Shaping a minibinder against a GspE N-terminal domain

The surface this binder covers combines helices, a short stretch of sheet and nearby loops, with hydrophobic side chains set among charged ones. It belongs to a type II secretion system GspE N-terminal domain-containing protein from Phycisphaerales.

Target sequence: MPLRIGDILVELGVLTEHMREEILDEQRIVGKPFGELAERMFSVDPTVIEDAWARQYEQIAGVFEFAGQRIDPAATSCVTPRQAWQFKLLPVRFEHGELMIATTRENLPRALRFAATQLGEVCFFVTTPAEQLAEHLQRIFPMPGFGLDTIEAPAPRFPRRAA

Starting 69-residue minibinder: MKKKSENFLLLKFFRKIMKNGFKNAKKVLKEMKDKPKDPSIKKVLKKLAKSKRPEIAIMNLFYLYKYFF

This is the structural model for those sequences.
């Protein structure tokens, strides 16, 4: 059974089931996204909403392992080395005309914002462990001083450069 | 005015997807791709409607709603 974002927030202890139902009722009336209403009605932190979304996305898209996988230069050429490291992502290959991009679950919201605003490709994400992402970024997009610590570094608390 | 009307249209489509499950996502995306009047929104929706992974396309659309719709 696929979890909805409200179900994930209840499972995480962020919302009660009653609060989830109140948000759904308000959503029917005002037509705003669940996460926005959770913030407005119950002061839920936006980063918690984004985390719930990333967990939902991962359940649908799946976790990707690089072992034995081909990485296509046609895909990697869709981004620059700086973009790959800055947004913690690696375009892997096209599947049926769609660009498959690997990122970490933790960075998925930021990577999605980058793709939505700066890439022209129809794409989808898969999640992968930070160690695997860093290893393959180091090989394909080598940049001095960039490695696992770069990938594991937390996102800025108040990002000024919105994707 | 236009932005508010398009938000209600998008929510109606999101509710239809959530009610009927993600397996109908491709059909829903095809139905909505020409409904918004904003050309940049229409372009994004048309790209998503061609997706081979409609569940992922719907998740991308949910996320983009906050920034574009």
């Amino acid at each position: 059974m696929p979890l909805r974002i409200g179900d994930i927030l209840v499972e995480l202890g962020v919302l009660t089931e009653h609060m989830r139902e109140e948000i759904l009722d308000e959503q029917r009336i005002v037509g705003k996204p669940f996460g926005e209403l959770a913030e407005r009605m119950f002061s839920v932190d936006p980063t918690v909403i984004e985390d719930a979304w990333a967990r939902q996305y991962e359940q649908i898209a799946g976790v990707f392992e690089f072992a034995g996988q081909r990485i296509d230069p046609a895909a990697t050429s869709c981004v620059t080395p700086r973009q790959a490291w800055q947004f913690k992502l690696l375009p892997v290959r096209f599947e049926h005309g769609e660009l498959m991009i690997a990122t970490t679950r933790e960075n998925l919201p930021r990577a999605l914002r980058f793709a939505a605003t700066q890439l022209g490709e129809v794409c989808f994400f898969v999640t992968t462990p930070a160690e695997q992402l860093a290893e393959h970024l180091q090989r394909i997009f080598p940049m001095p001083g960039f490695g696992l610590d770069t990938i594991e570094a937390p996102a800025p608390r108040f990002p000024r450069r919105a994707a | 005015m236009k932005k508010k009307s398009e938000n209600f249209l998008l929510l109606k489509f999101f509710r239809k997807i959530m009610k009927n499950g993600f397996k109908n996502a491709k059909k829903v995306l095809k139905e909505m791709k020409d409904k918004p009047k904003d050309p940049s929104i229409k372009k994004v929706l048309k790209k998503l409607a061609k997706s081979k992974r409609p569940e992922i396309a719907i998740m991308n659309l949910f996320y983009l709603y906050k920034y574009f719709f």

Every structure and binding outcome here is computed, and nothing is measured. Each design mutates the incumbent, the best binder so far, and is compared with it.

Problem: F22W, keep or toss, binding-wise?

Solution: Either; predicted binding is about the same, so the incumbent stays. In a binder loop, F22 only grazes target I60, while tryptophan rests against target M1 and P2. The larger ring finds different neighbours without evident benefit.

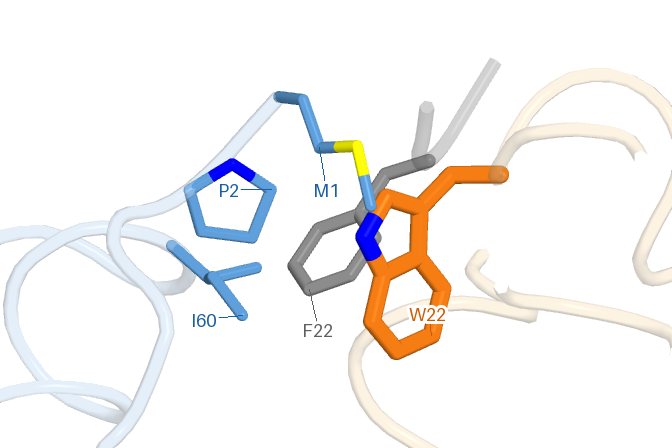
F22W near target M1, P2 and I60, with the old side chain gray, the new one orange and target residues blue. In every panel, a dashed line is a polar contact in that particular model; the text goes by what most predictions agree on, which may be fewer bonds.

Problem: Tell me whether the N60Q variant gains or loses affinity for the target.

Solution: It gains predicted affinity and becomes the incumbent. Both amides, on binder helix 4, hydrogen-bond to target Y57 and touch L112. Glutamine's extra reach may ease the fit, though the contacts show no clear cause, and binder R15 even loses its bond to the target's Q27 backbone.

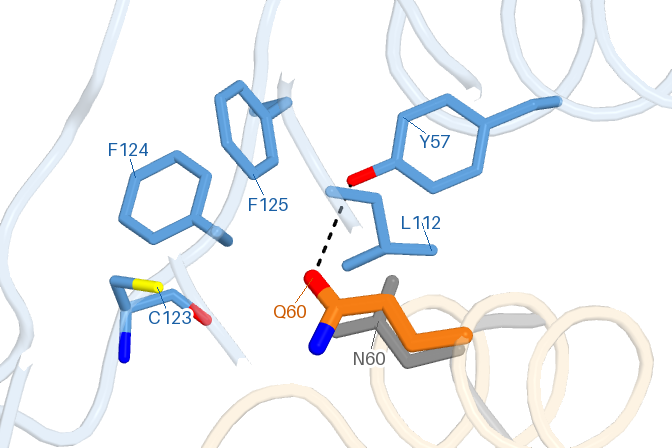
N60Q with target Y57, L112, C123, F124 and F125.

Problem: Sorry to bother you, but is Y63F a favourable change for binding?

Solution: Yes, highly favourable in the prediction, and it is carried forward. On helix 4, either ring lies against target E50, W53, P109, L112 and R113, but phenylalanine gives up the hydrogen bonds to E50 and R113. Those bonds may not repay the cost of taking a hydroxyl out of water.

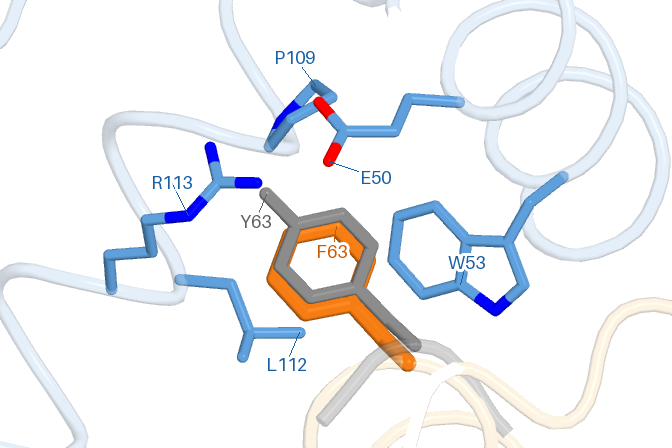
Y63F among target E50, W53, P109, L112 and R113.

Problem: Real talk, is I56L bad news for binding?

Solution: No, good news: predicted binding rises, and this becomes the incumbent. Both helix 4 residues nestle against target Y57, I60, A61 and F124. With the partners unchanged, leucine's shape or greater comfort in a helix may explain the gain.

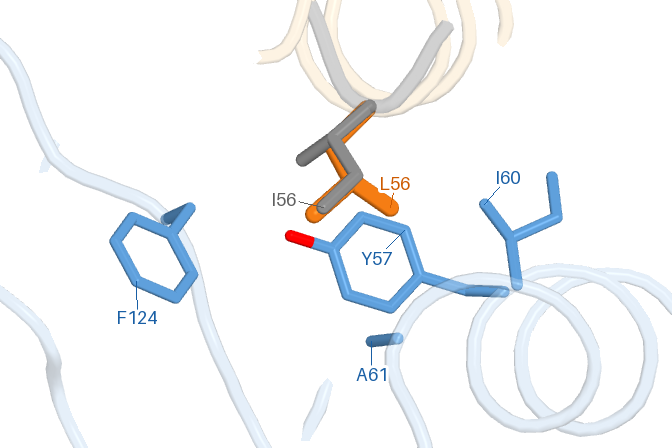
I56L beside target Y57, I60, A61 and F124.

Problem: Is the F69V variant predicted to be the better binder here?

Solution: No, predicted worse, so F69 stays. This last binder residue presses against target M1, P2, R4 and Q56, and its backbone hydrogen-bonds to I5 and Q56. Valine retains only the I5 bond, and the binder shifts position. It seems too small to span the site.

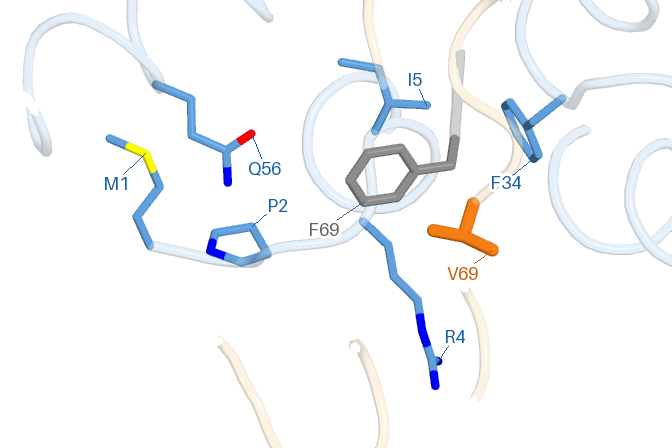
F69V with target M1, P2, R4, I5, F34 and Q56.

Problem: K42R/R53H, keep or toss?

Solution: Keep; modelled binding improves, and both mutations join the incumbent. Position 42, on binder helix 3, has no lasting target contact either way. In the following loop, histidine leans on target F124 as arginine does. Its ring may suit that aromatic neighbour, but neither mutation can be credited alone.

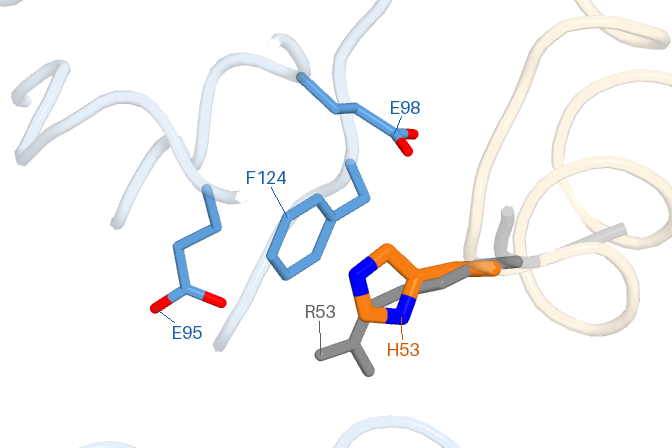
R53H near target E95, E98 and F124.

Problem: Does the K52L/F63I variant gain or lose affinity?

Solution: It loses a great deal of predicted affinity and is dropped. In the binder loop, L52 keeps the backbone bond to target E98 and adds contact with H96. I63 still touches target W53, P109 and L112 but misses E50 and R113. Losing the ring is a plausible cause, although K52L may contribute.

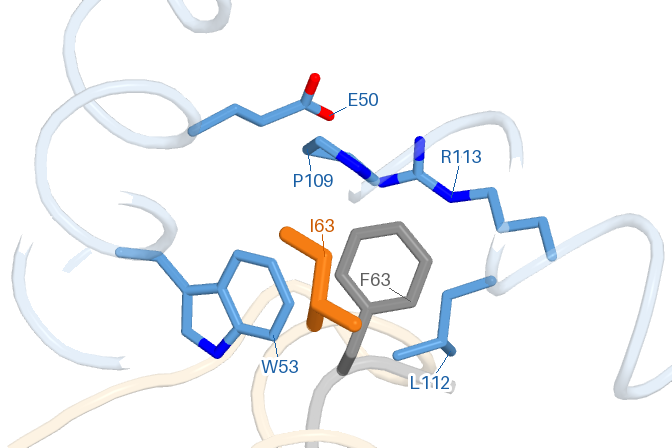
F63I among target E50, W53, P109, L112 and R113.

Problem: Could you please say whether K19L is favourable for binding?

Solution: No, it is predicted to be unfavourable, and K19 stays. Neither side chain at this helix 1 position holds a target contact. Elsewhere, binder K47 loses its bond to the target's L119 backbone and binder K52 meets target H96, but the contacts give no direct explanation.

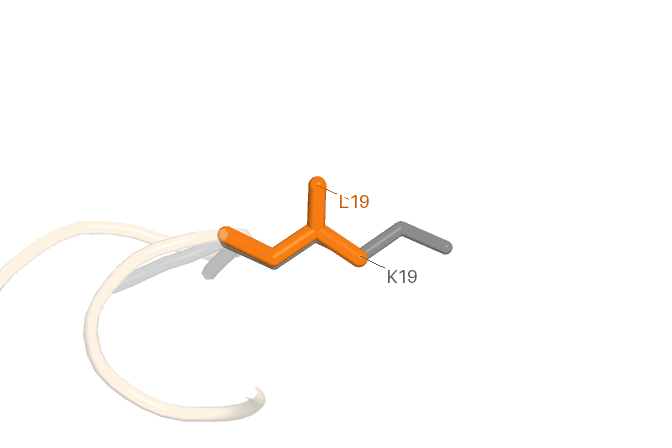
K19L, with no target residue close enough to be drawn.

Problem: Real talk, is F69V bad news on the current incumbent?

Solution: Yes, predicted binding suffers again, and the mutation is dropped. Valine keeps the backbone bond to target I5 but gives up M1, P2, R4 and Q56. Binder R15 also loses a bond it now makes to the target's G31 backbone. The repeat suggests that the large terminal ring helps seat the binder.

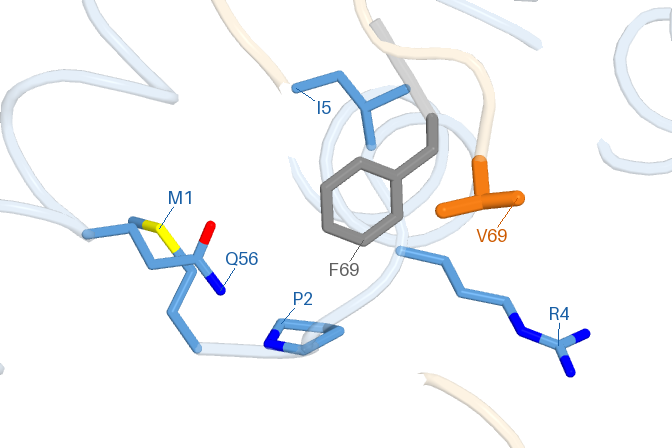
F69V with target M1, P2, R4, I5 and Q56.

Problem: Is K47Y predicted to make the better binder?

Solution: No, predicted worse, so the incumbent stands. From helix 3, lysine touches target V122 and hydrogen-bonds to the L119 backbone, whereas tyrosine keeps only the V122 contact. A bulky, stiff ring may sit poorly against this target loop.

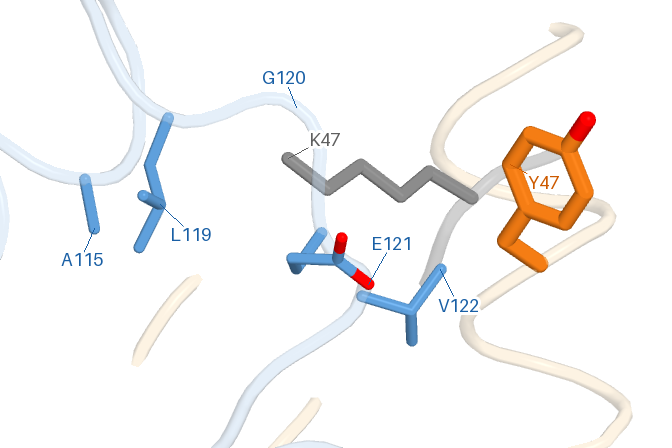
K47Y beside target A115, L119, G120, E121 and V122.

Problem: R15N, keep or toss, binding-wise?

Solution: Toss; computed binding worsens sharply. Arginine reaches from helix 1 to hydrogen-bond with the backbone of target G31, while asparagine makes no lasting contact. It is probably too short to bridge the gap, and it also removes a positive charge.

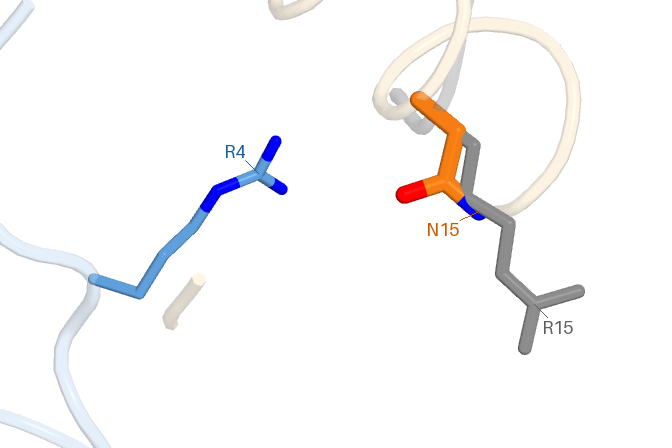
R15N near target R4, with the old binder laid onto the new pose.

Problem: Tell me whether K66G gains or loses affinity.

Solution: It loses heavily in predicted affinity and is discarded. In the binder's tail, lysine only brushes target P33, and glycine brushes P33 and F34. However, binder Y67 loses its contact with target P33, and binder R15 leaves target G31 and ends up near the like-charged R28. Glycine's flexibility may unsettle the tail and its surroundings.

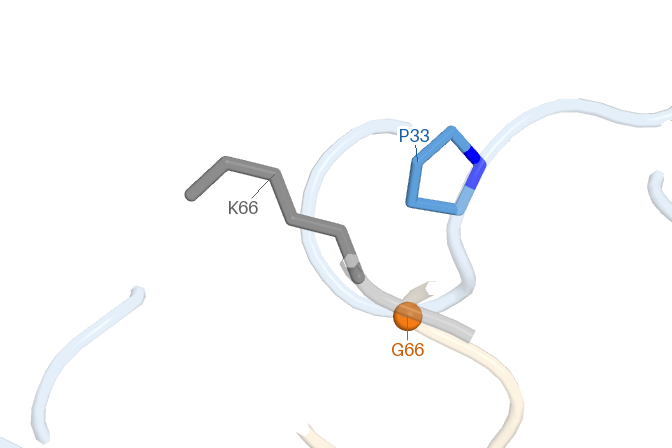
K66G next to target P33.

Problem: Sorry to ask, but is K47N/P54A a favourable change?

Solution: No, strongly unfavourable in the prediction, so neither mutation is kept. N47 still touches target V122 but lacks the bond to the L119 backbone. Position 54, at the start of binder helix 4, has no stable target contact as proline or alanine. This design alone cannot divide the blame.

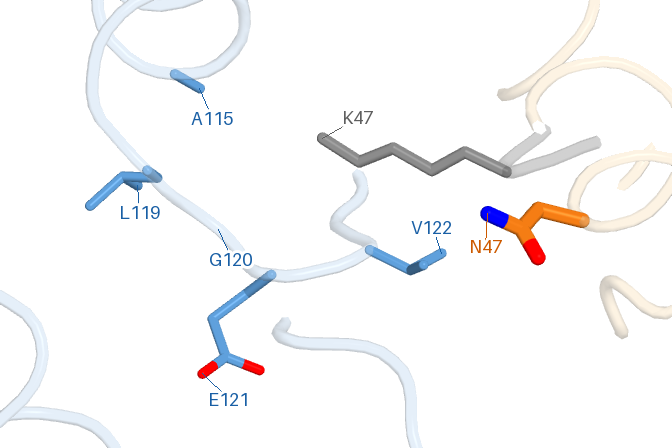
K47N, from the double mutant, with target A115, L119, G120, E121 and V122.

Problem: Real talk, is K47N alone bad news?

Solution: No, it's neutral news: predicted binding is comparable, and the incumbent stays. Asparagine again keeps target V122 and loses the L119 bond, so that bond looks dispensable. The double mutant's decline therefore points to P54A, alone or in combination, perhaps because proline's rigidity helps position helix 4.

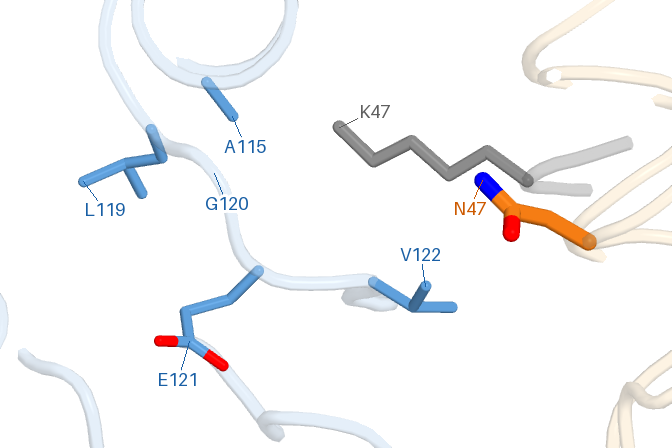
K47N alone, with target A115, L119, G120, E121 and V122.

Problem: Is the F63L variant predicted to be the better binder?

Solution: No, predicted worse, and F63 stays. Leucine touches the same target residues, E50, W53, P109, L112 and R113, but presumably fills the space less well than a flat ring. Nearby, binder Q60 trades a bond with the target's C123 backbone for one with L112, and binder L64 loses contact with L112.

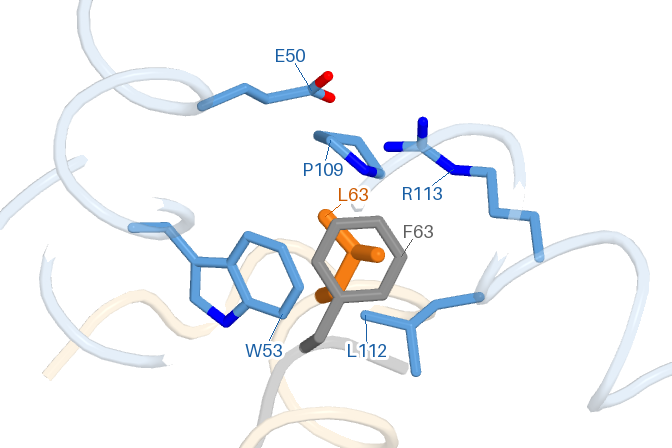
F63L among target E50, W53, P109, L112 and R113.

Problem: F22M, keep or toss?

Solution: Toss; predicted binding worsens. In this incumbent, the loop's F22 rests on target M1 and I60, while methionine settles on neither. Since tryptophan is tolerated earlier, a rigid aromatic ring seems to suit this position better than a flexible chain.

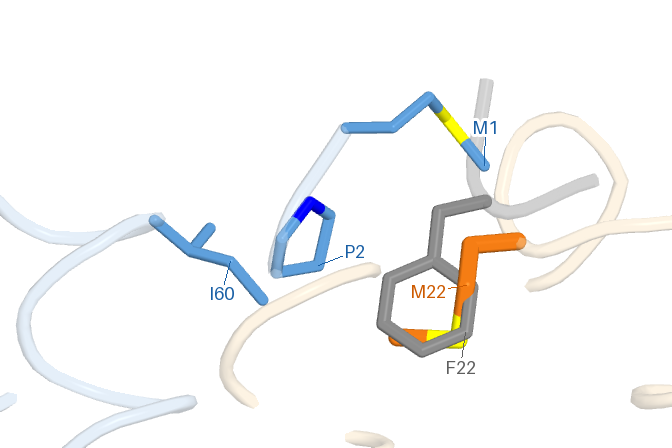
F22M near target M1, P2 and I60.

The best design overall carries K42R/R53H/I56L/N60Q/Y63F. It is predicted to bind far better than the start, with a confidently modelled interface.

Final sequence: MKKKSENFLLLKFFRKIMKNGFKNAKKVLKEMKDKPKDPSIRKVLKKLAKSKHPELAIMQLFFLYKYFF

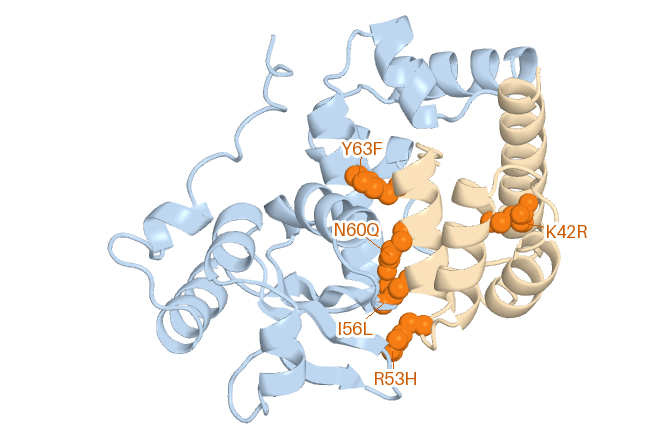
The final complex, with the target pale blue, the binder pale orange and side chains that differ from the start as orange spheres.

The predictions favor a largely hydrophobic face on binder helix 4. That means leucine at 56 against target Y57, I60, A61 and F124, and phenylalanine at 63 against target W53, P109 and L112, supported by binder M59 and L64. Between them, position 60 favors glutamine, which in the final model hydrogen-bonds to the target's C123 backbone.

Around this core, the models favor aromatic rings at binder positions 22 and 69 near the target's N-terminus, and a long arginine at 15 reaching the target's G31 backbone. The binder's tail bonds backbone to backbone with target I5, F34 and G35, while binder S51 and K52 hold target E98. R42 and H53 are supported only as a pair, and position 47 accepts lysine or asparagine.

The predictions argue against a hydroxyl or an aliphatic side chain at binder position 63, a small residue at 15 or 69, methionine at 22 and tyrosine at 47. They also favor leaving binder K19, K66 and probably P54 alone, even though these hardly touch the target.